# A minibinder for a GNAT family acetyltransferase

The surface covered by this binder ran from a helix bearing tyrosine and lysine, across strands offering hydroxyl groups and an arginine, to a largely nonpolar loop and the C-terminal tail. It belonged to a GNAT family acetyltransferase from Eubacteriales, and the sequence shown may be one domain of that protein.

Target sequence: MIDLHGQAGLPYVNKGIYTGSYQGMRYRLRKKEEGEEKFLEAVIYPEPFCFEVTAEEEKEARDFPFTKEGFDGAVAWLNEQYEAQKERWEKARKGAWV

Starting binder, 86 residues: SLEKKFEEKMKIAESGSKDELEEIFSFLADAAEEDAEPFNRAFDLAEAAINAYFLKNLDDIEIYKEYREKLKELSLLYKEKKKAAQ

Predicted structure:
């Protein structure tokens, strides 16, 4: 399962973009501002390429509050999506070896 | 073996030092000359090194941006190599 304690948190994503990977699923966490509100945007996409090279139709995004609770919720959502689409990620990981 | 070297470099990527970041990207540049490298492992290593560096150097935005661009270039290279291998 994905656990970002000691690797990323709000200070990291307040200044930059965090990207990671877990067994075929890649993810991006970044600060997103809409009007006067700040959000934490989480995006999932398959291996093997970076966010910028991955086709847009393969990306799925969800916004969370830009708070510690929102960050924990984003990580929970990442783990949820990993399990919900596990066959998709396994196929992507196998394809990356070809 | 190249795979053993990737495993060793992955262990040190989490150190978060600039020297290790530079060493890892130098290693990846050399490994890119070899057609037998596991492309997905190279990307994961590069990403881990950038994350570890920036986590410890949040004010060093210019180095962060520089290496994010290198990560994109690595991904484009592997897309081309994967296509050619099919």
């Amino acid at each position: 399962m994905i656990d970002l304690h000691g690797q990323a948190g709000l200070p990291y994503v307040n200044k930059g973009i965090y990207t990671g990977s877990y067994q075929g699923m890649r993810y991006r966490l970044r600060k997103k501002e809409e009007g006067e509100e700040k959000f934490l945007e989480a995006v999932i996409y398959p291996e093997p390429f970076c966010f910028e090279v991955t086709a847009e139709e393969e990306k799925e995004a969800r916004d969370f509050p830009f708070t510690k609770e929102g960050f924990d919720g984003a990580v929970a959502w990442l783990n949820e999506q990993y399990e919900a689409q596990k066959e998709r990620w396994e196929k992507a990981r196998k394809g990356a070896w070809v | 073996s190249l795979e053993k070297k990737f495993e060793e470099k992955m262990k040190i990527a989490e150190s978060g030092s600039k020297d290790e970041l530079e060493e890892i990207f130098s290693f990846l540049a050399d490994a890119a000359e070899e057609d037998a490298e596991p492309f997905n492992r190279a990307f994961d290593l590069a990403e881990a090194a950038i994350n570890a560096y920036f986590l410890k150097n949040l004010d060093d935005i210019e180095i962060y941006k520089e290496y994010r661009e290198k990560l994109k270039e690595l991904s484009l290279l592997y897309k081309e190599k994967k296509k050619a291998a099919q």

All structures and binding outcomes here were predicted, and none was measured.

Binder helix 3 stretched from target R26, past target T19, to target Y12, while helix 4 ran from target I17 toward target F49 and C50. Each variant was built on and compared with the reference, meaning the best design up to that point. Residues belong to the binder unless labelled as the target's; both chains had an E47.

## Helix 3 and its neighbours

Computed against the starting reference, D44Q with F54Y was negative for binding. D44 had formed a salt bridge with target R26, whereas neutral glutamine only rested against target S21. Tyrosine at 54 kept the phenylalanine's contacts with target Y12 and G16 but lost target K15. Either loss could have mattered.

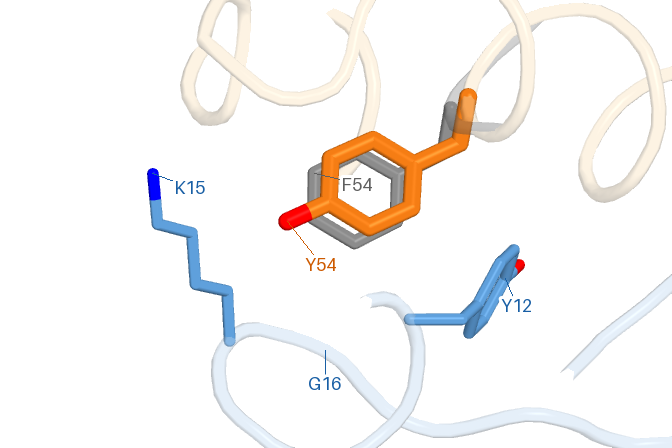
F54Y beside target Y12, K15 and G16, with the old side chain gray, the new one orange and target residues blue. Only one of the repeated predictions is pictured each time, with dashes for its possible hydrogen bonds; only those that persist from model to model count as bonds in the text.

Upon F43L and I50H, the complex was predicted to form less readily. The F43 ring had lain against target R26 and C50, while leucine met target F49 instead. I50 had only grazed target Y12, and histidine found no lasting partner. New salt bridges elsewhere, including R68 to target E52, apparently did not compensate.

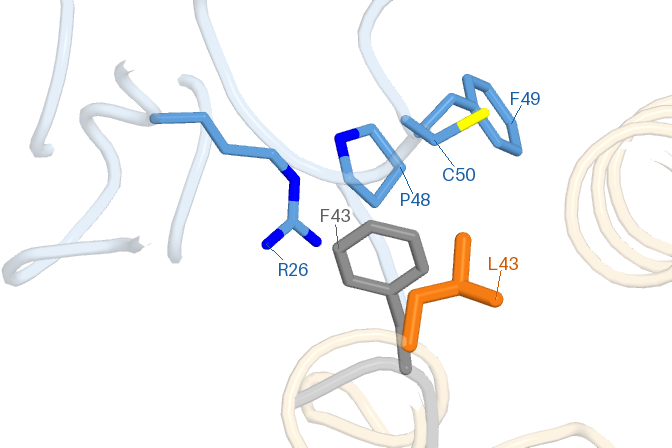
F43L with target R26, P48, F49 and C50.

For the binder carrying R68L and S75Y, both in helix 4, predicted association was strongly disfavored relative to the reference. R68 had hydrogen-bonded to target T19, and S75 to the backbone of target C50. The variant could not be placed reliably, so crowding by the much larger tyrosine remained only a possible explanation.

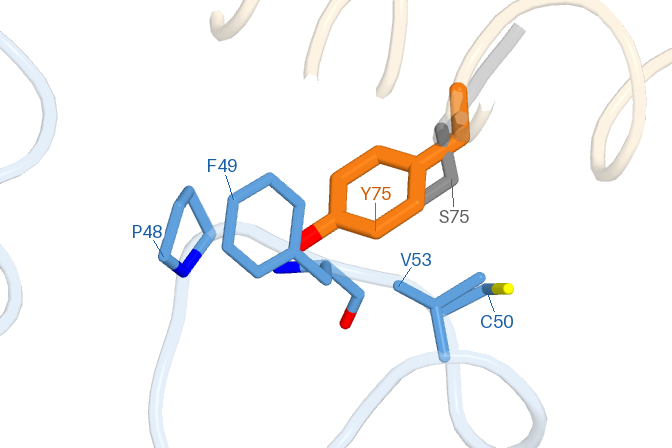
S75Y overlaid on the earlier design's pose, near target P48, F49, C50 and V53.

For the N57S and I61E variant, binding was expected to be weaker than the reference's. Loop position 57 had no stable target contact in either form, and glutamate at 61, in helix 4, lost a glancing touch on target K15. The cost may have been indirect, since N51 also lost its hydrogen bond to target Y12.

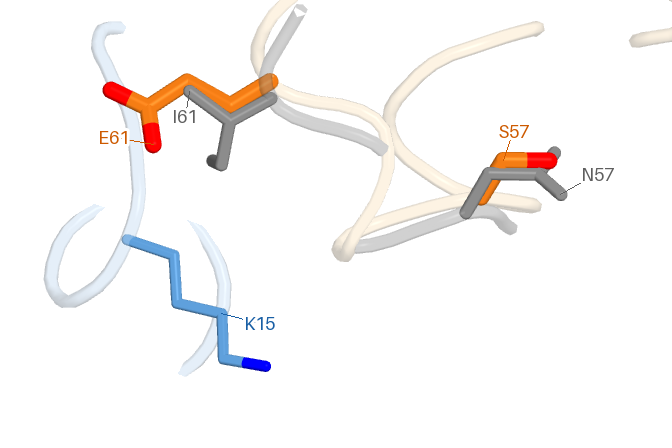
I61E and N57S with target K15.

Modelled together, F43N and E47Q appeared to leave binding about unchanged, and the reference stayed. Glutamine preserved the hydrogen bonds from binder E47 to target T19 and S21, suggesting that these hydroxyls needed a polar partner more than a charge. Asparagine at 43 gave up target C50 but still lay against target R26.

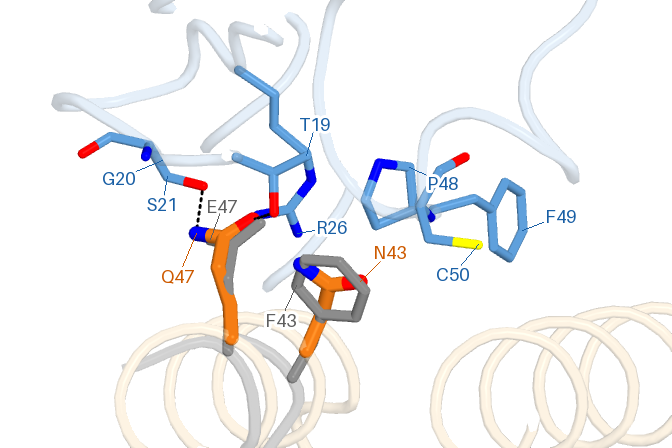
E47Q and F43N with target T19, S21, R26 and C50.

Relative to the reference, E3I with N51E seemed to disfavor complex formation in the prediction. Position 3, in helix 1, did not engage the target. N51 had hydrogen-bonded to target Y12 and the backbone of target T19; glutamate kept both bonds and added the threonine's side chain. These contacts did not explain the decline, though L58 and Y64 lost some packing.

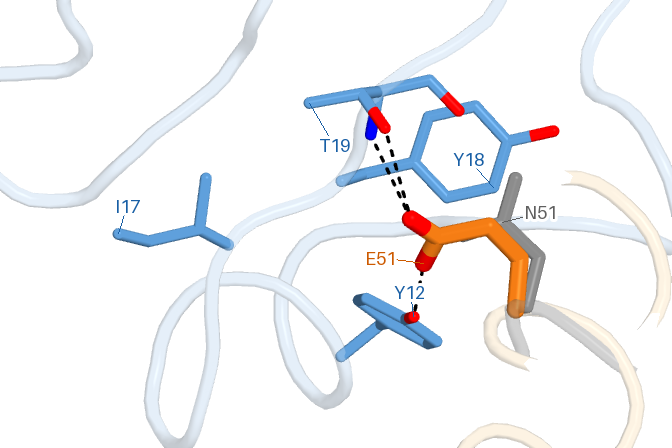
N51E among target Y12, I17, Y18 and T19.

## The rim and the central strand

Computed against the reference, E20A with A36L was positive for binding. Neither position 20 in helix 2 nor position 36 in helix 3 held a consistent target contact before or after, so the contacts offered no clear reason. Both substitutions were carried forward in the new reference.

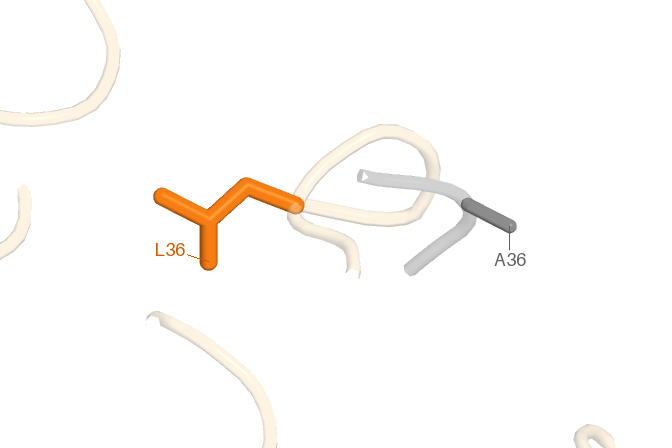
A36L, with the earlier binder overlaid on the variant's pose and no target residue near enough to draw.

Upon L55Y and S75F, the modelled complex formed less readily. Tyrosine added target G6 and A8 to the leucine's contacts with target Q7 and Y12. Phenylalanine at 75 reached target R26 and F49 but gave up the serine's hydrogen bond to the backbone of target C50. Broader packing may not have repaid that loss.

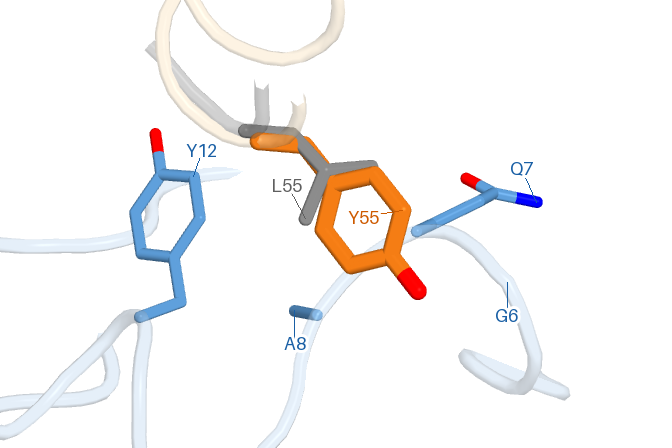
L55Y with target G6, Q7, A8 and Y12.

With N51D and Y78R, predicted association was disfavored relative to the reference. The binder sat differently, and aspartate at 51 paired with target R26 instead of bonding to target Y12 and T19. In helix 4, Y78 had covered target P48 and F49, whereas arginine merely brushed target S21. Charges may have suited these sites poorly, though the rearrangement obscured their separate effects.

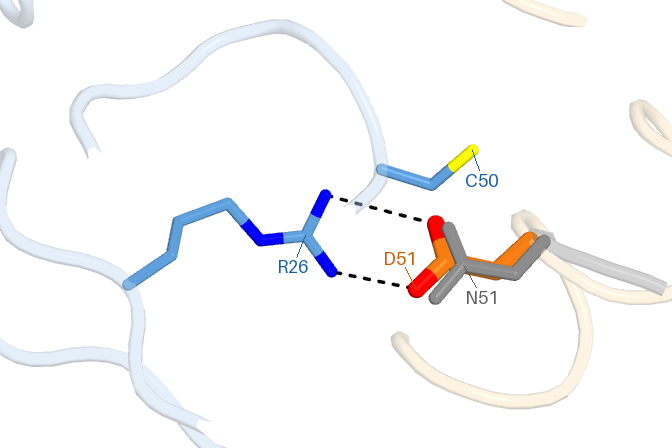
N51D, with the earlier binder overlaid on the variant's pose, near target R26 and C50.

For the E47K and K82Q variant, expected binding was far weaker than the reference's. No dependable arrangement of the complex emerged. Lysine reversed the charge facing target T19 and S21, and unlike glutamate or glutamine it could not accept their hydrogen bonds. That was a plausible cause, but K82, which had bonded to the backbone of target G95, was replaced too.

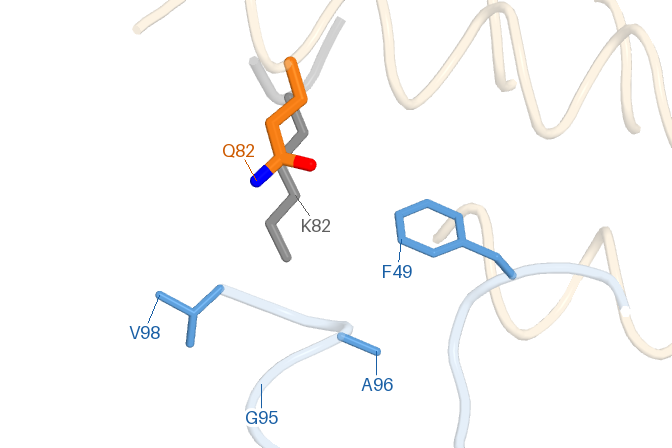
K82Q overlaid on the earlier design's pose, near target F49, G95, A96 and V98.

When P38I and R68M were modelled, binding appeared essentially unaffected, and neither was kept. Isoleucine lost the proline's contact with target W97. Methionine lost the arginine's hydrogen bond to target T19 and hardly reached that residue. The bond therefore seemed dispensable here, although new packing of L36 against target P48 may have offset its loss.

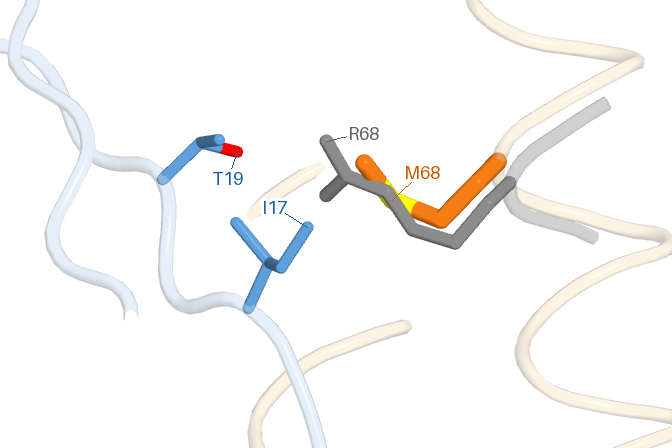
R68M with target I17 and T19.

## Along helix 4

Relative to the reference, Y64K with Y78F was predicted to favor complex formation. Lysine at 64 retained the hydrogen bond to the backbone of target I17. Phenylalanine at 78 lost the tyrosine's bond to the backbone of target A96, but kept target P48 and F49 and added target W97. L36 also settled against target P48 and W97, suggesting a better nonpolar cluster. This variant became the reference.

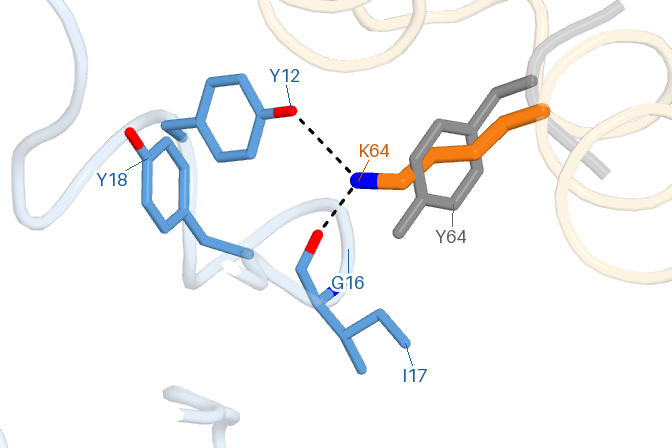
Y64K with target Y12, G16, I17 and Y18.

Computed against that reference, L55N with K79F was strongly negative for binding. Asparagine traded the leucine's packing on target Q7 for a bond to its backbone, placing a polar group beside target Y12. Phenylalanine at 79 kept target F49 and reached target W97, which F78 lost. The neighbouring binder rings may have competed for that tryptophan.

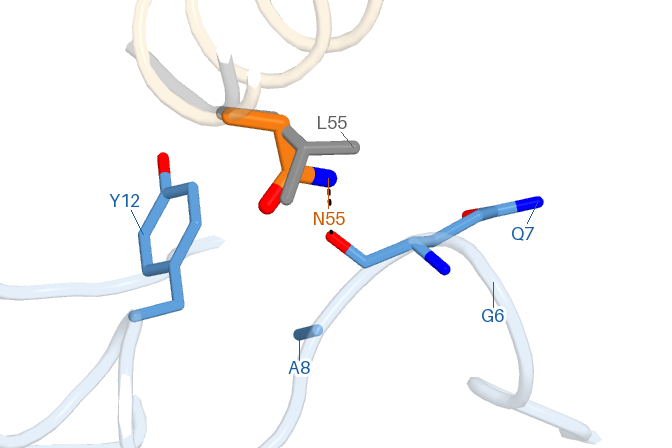
L55N with target G6, Q7, A8 and Y12.

Upon F6Y and K64S, the complex was predicted to form more readily. Position 6, in helix 1, stayed out of the interface. Serine at 64 relinquished the backbone of target I17, and R68 bonded there instead, leaving its salt bridge with target E52. The shorter side chain may have made room for the arginine, though F6Y could also have contributed. Both substitutions entered the reference.

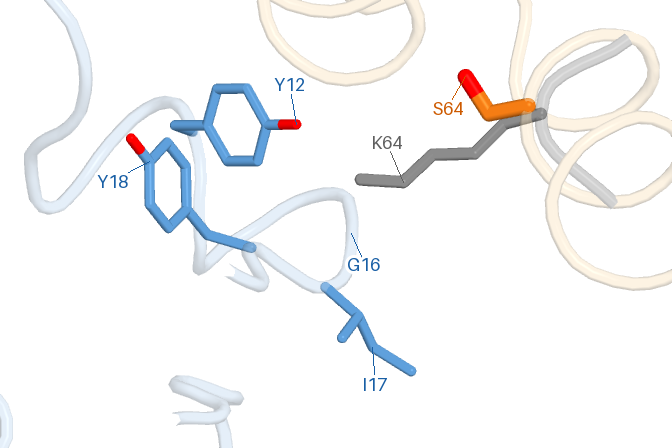
K64S with target Y12, G16, I17 and Y18.

For the binder carrying F39V and S75E, modelled association was heavily disfavored relative to the reference. Valine at 39, in helix 3, still met target P48, and glutamate still bonded to the backbone of target C50. However, L36 lost target P48 and W97, and N40 lost its bond to target R26. A smaller nonpolar residue and a larger charged one may together have disturbed the fit around this loop.

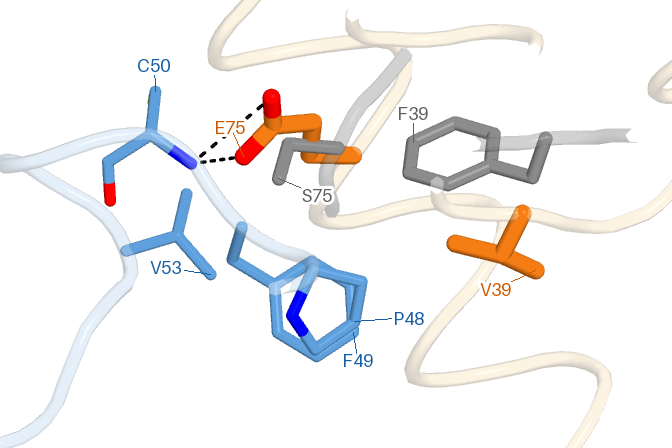
S75E and F39V with target P48, F49, C50 and V53.

## From end to end of helix 3

For the L55H and L58M variant, binding was expected to match that of the reference, which was retained. Histidine kept target Y12 but lost target Q7. In the adjoining loop, methionine extended beyond target Y12 to target P11 and K15. The gain and loss may have cancelled, or both may have been minor.

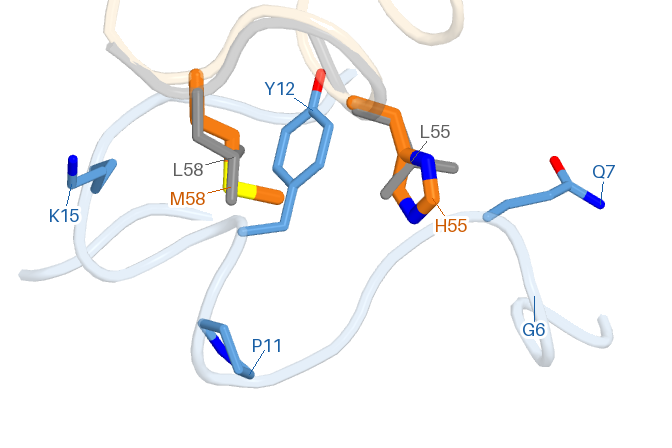
L58M and L55H with target Q7, P11, Y12 and K15.

Modelled as a pair, N40E and F54L appeared to impair binding severely. The N40 amide had hydrogen-bonded to both target R26 and target E47. Glutamate made a salt bridge with the arginine but brought its negative charge close to target E47, a likely penalty. Leucine at 54 lost target K15, and both L36 and F78 parted from target W97.

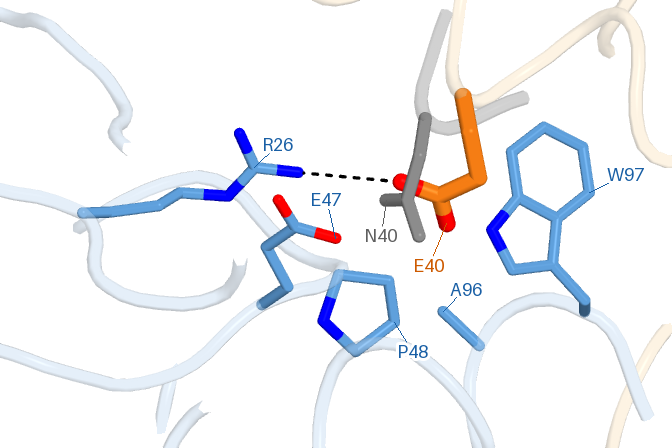
N40E with target R26, E47, P48 and W97.

Relative to the reference, E47N with N51Y was predicted to disfavor complex formation. Asparagine at 47 held target T19 but lost target S21, as might be expected of a shorter side chain. Tyrosine at 51 reached the backbone of target Q7 while giving up the hydrogen bonds to target Y12 and T19.

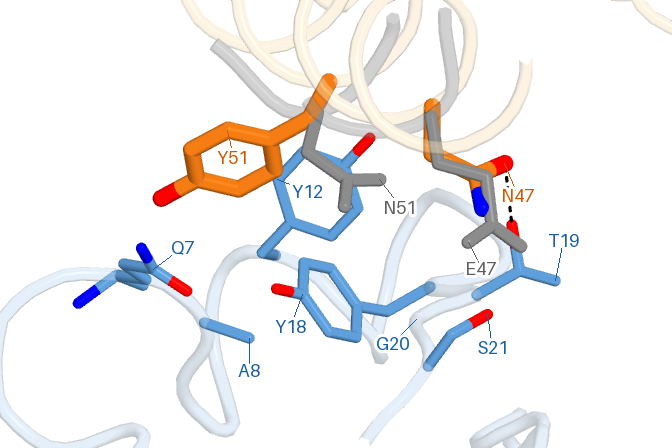
N51Y and E47N with target Q7, Y12, Y18, T19 and S21.

Computed against the reference, N40Q with L55N was negative for binding. The longer amide at 40 kept its bond to target E47 but lost target R26 and P48, suggesting that length mattered as well as chemistry. Asparagine at 55 touched target Y12 but no longer target Q7, and F78 lost target P48.

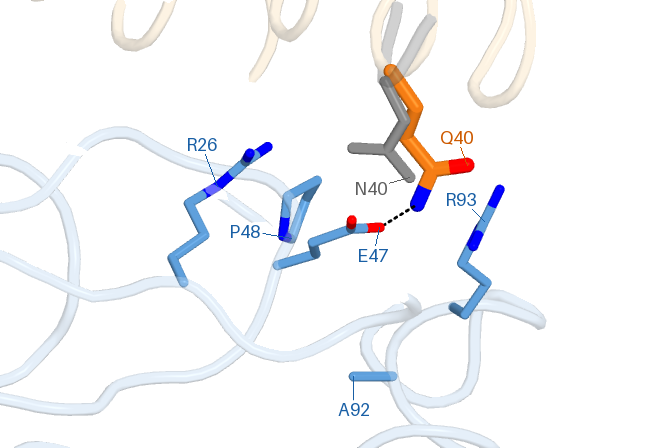
N40Q with target R26, E47, P48, A92 and R93.

## The whole interface

The best design overall was the reference established by F6Y and K64S. It differed from the start by F6Y, E20A, A36L, Y64S and Y78F, and was predicted to bind far better, with a confidently modelled interface.

Final sequence: SLEKKYEEKMKIAESGSKDALEEIFSFLADAAEEDLEPFNRAFDLAEAAINAYFLKNLDDIEISKEYREKLKELSLLFKEKKKAAQ

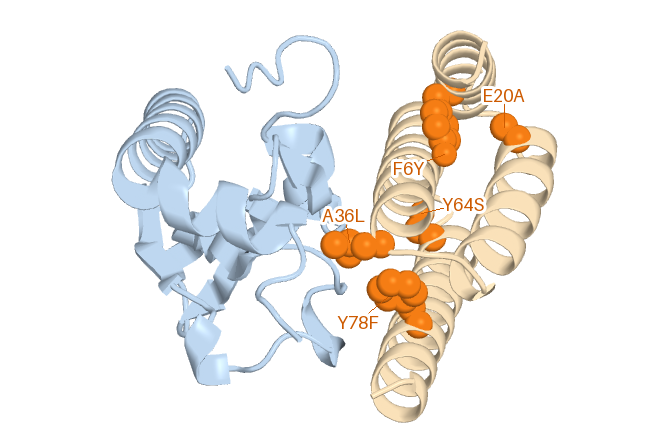
The final complex, with the target pale blue, the binder pale orange and side chains that differ from the start as orange spheres.

The predictions favored a polar centre on helix 3 with side chains of particular reach: N40 bridging target R26 and E47, D44 pairing with target R26, glutamate or glutamine at 47 spanning target T19 and S21, and N51 linking target Y12 to the backbone of target T19.

On either side, they favored nonpolar packing. F54, L55 and L58 gathered around target Y12, while L36, F39, F43 and F78 covered the patch formed by target P48, F49, C50 and W97. Helix 4 fared best with a small serine at 75 against the backbone of target C50, and with serine at 64 beside R68, which bonded to target I17 and T19.

Because substitutions came in pairs, each single-position preference remained an inference. With that limit, the predictions argued against bulky or acidic residues at 75, longer or acidic ones at 40, lysine or a shortened amide at 47, acids or tyrosine at 51, and asparagine at 55. They favored preserving the central hydrogen bonds while refining the packing around them.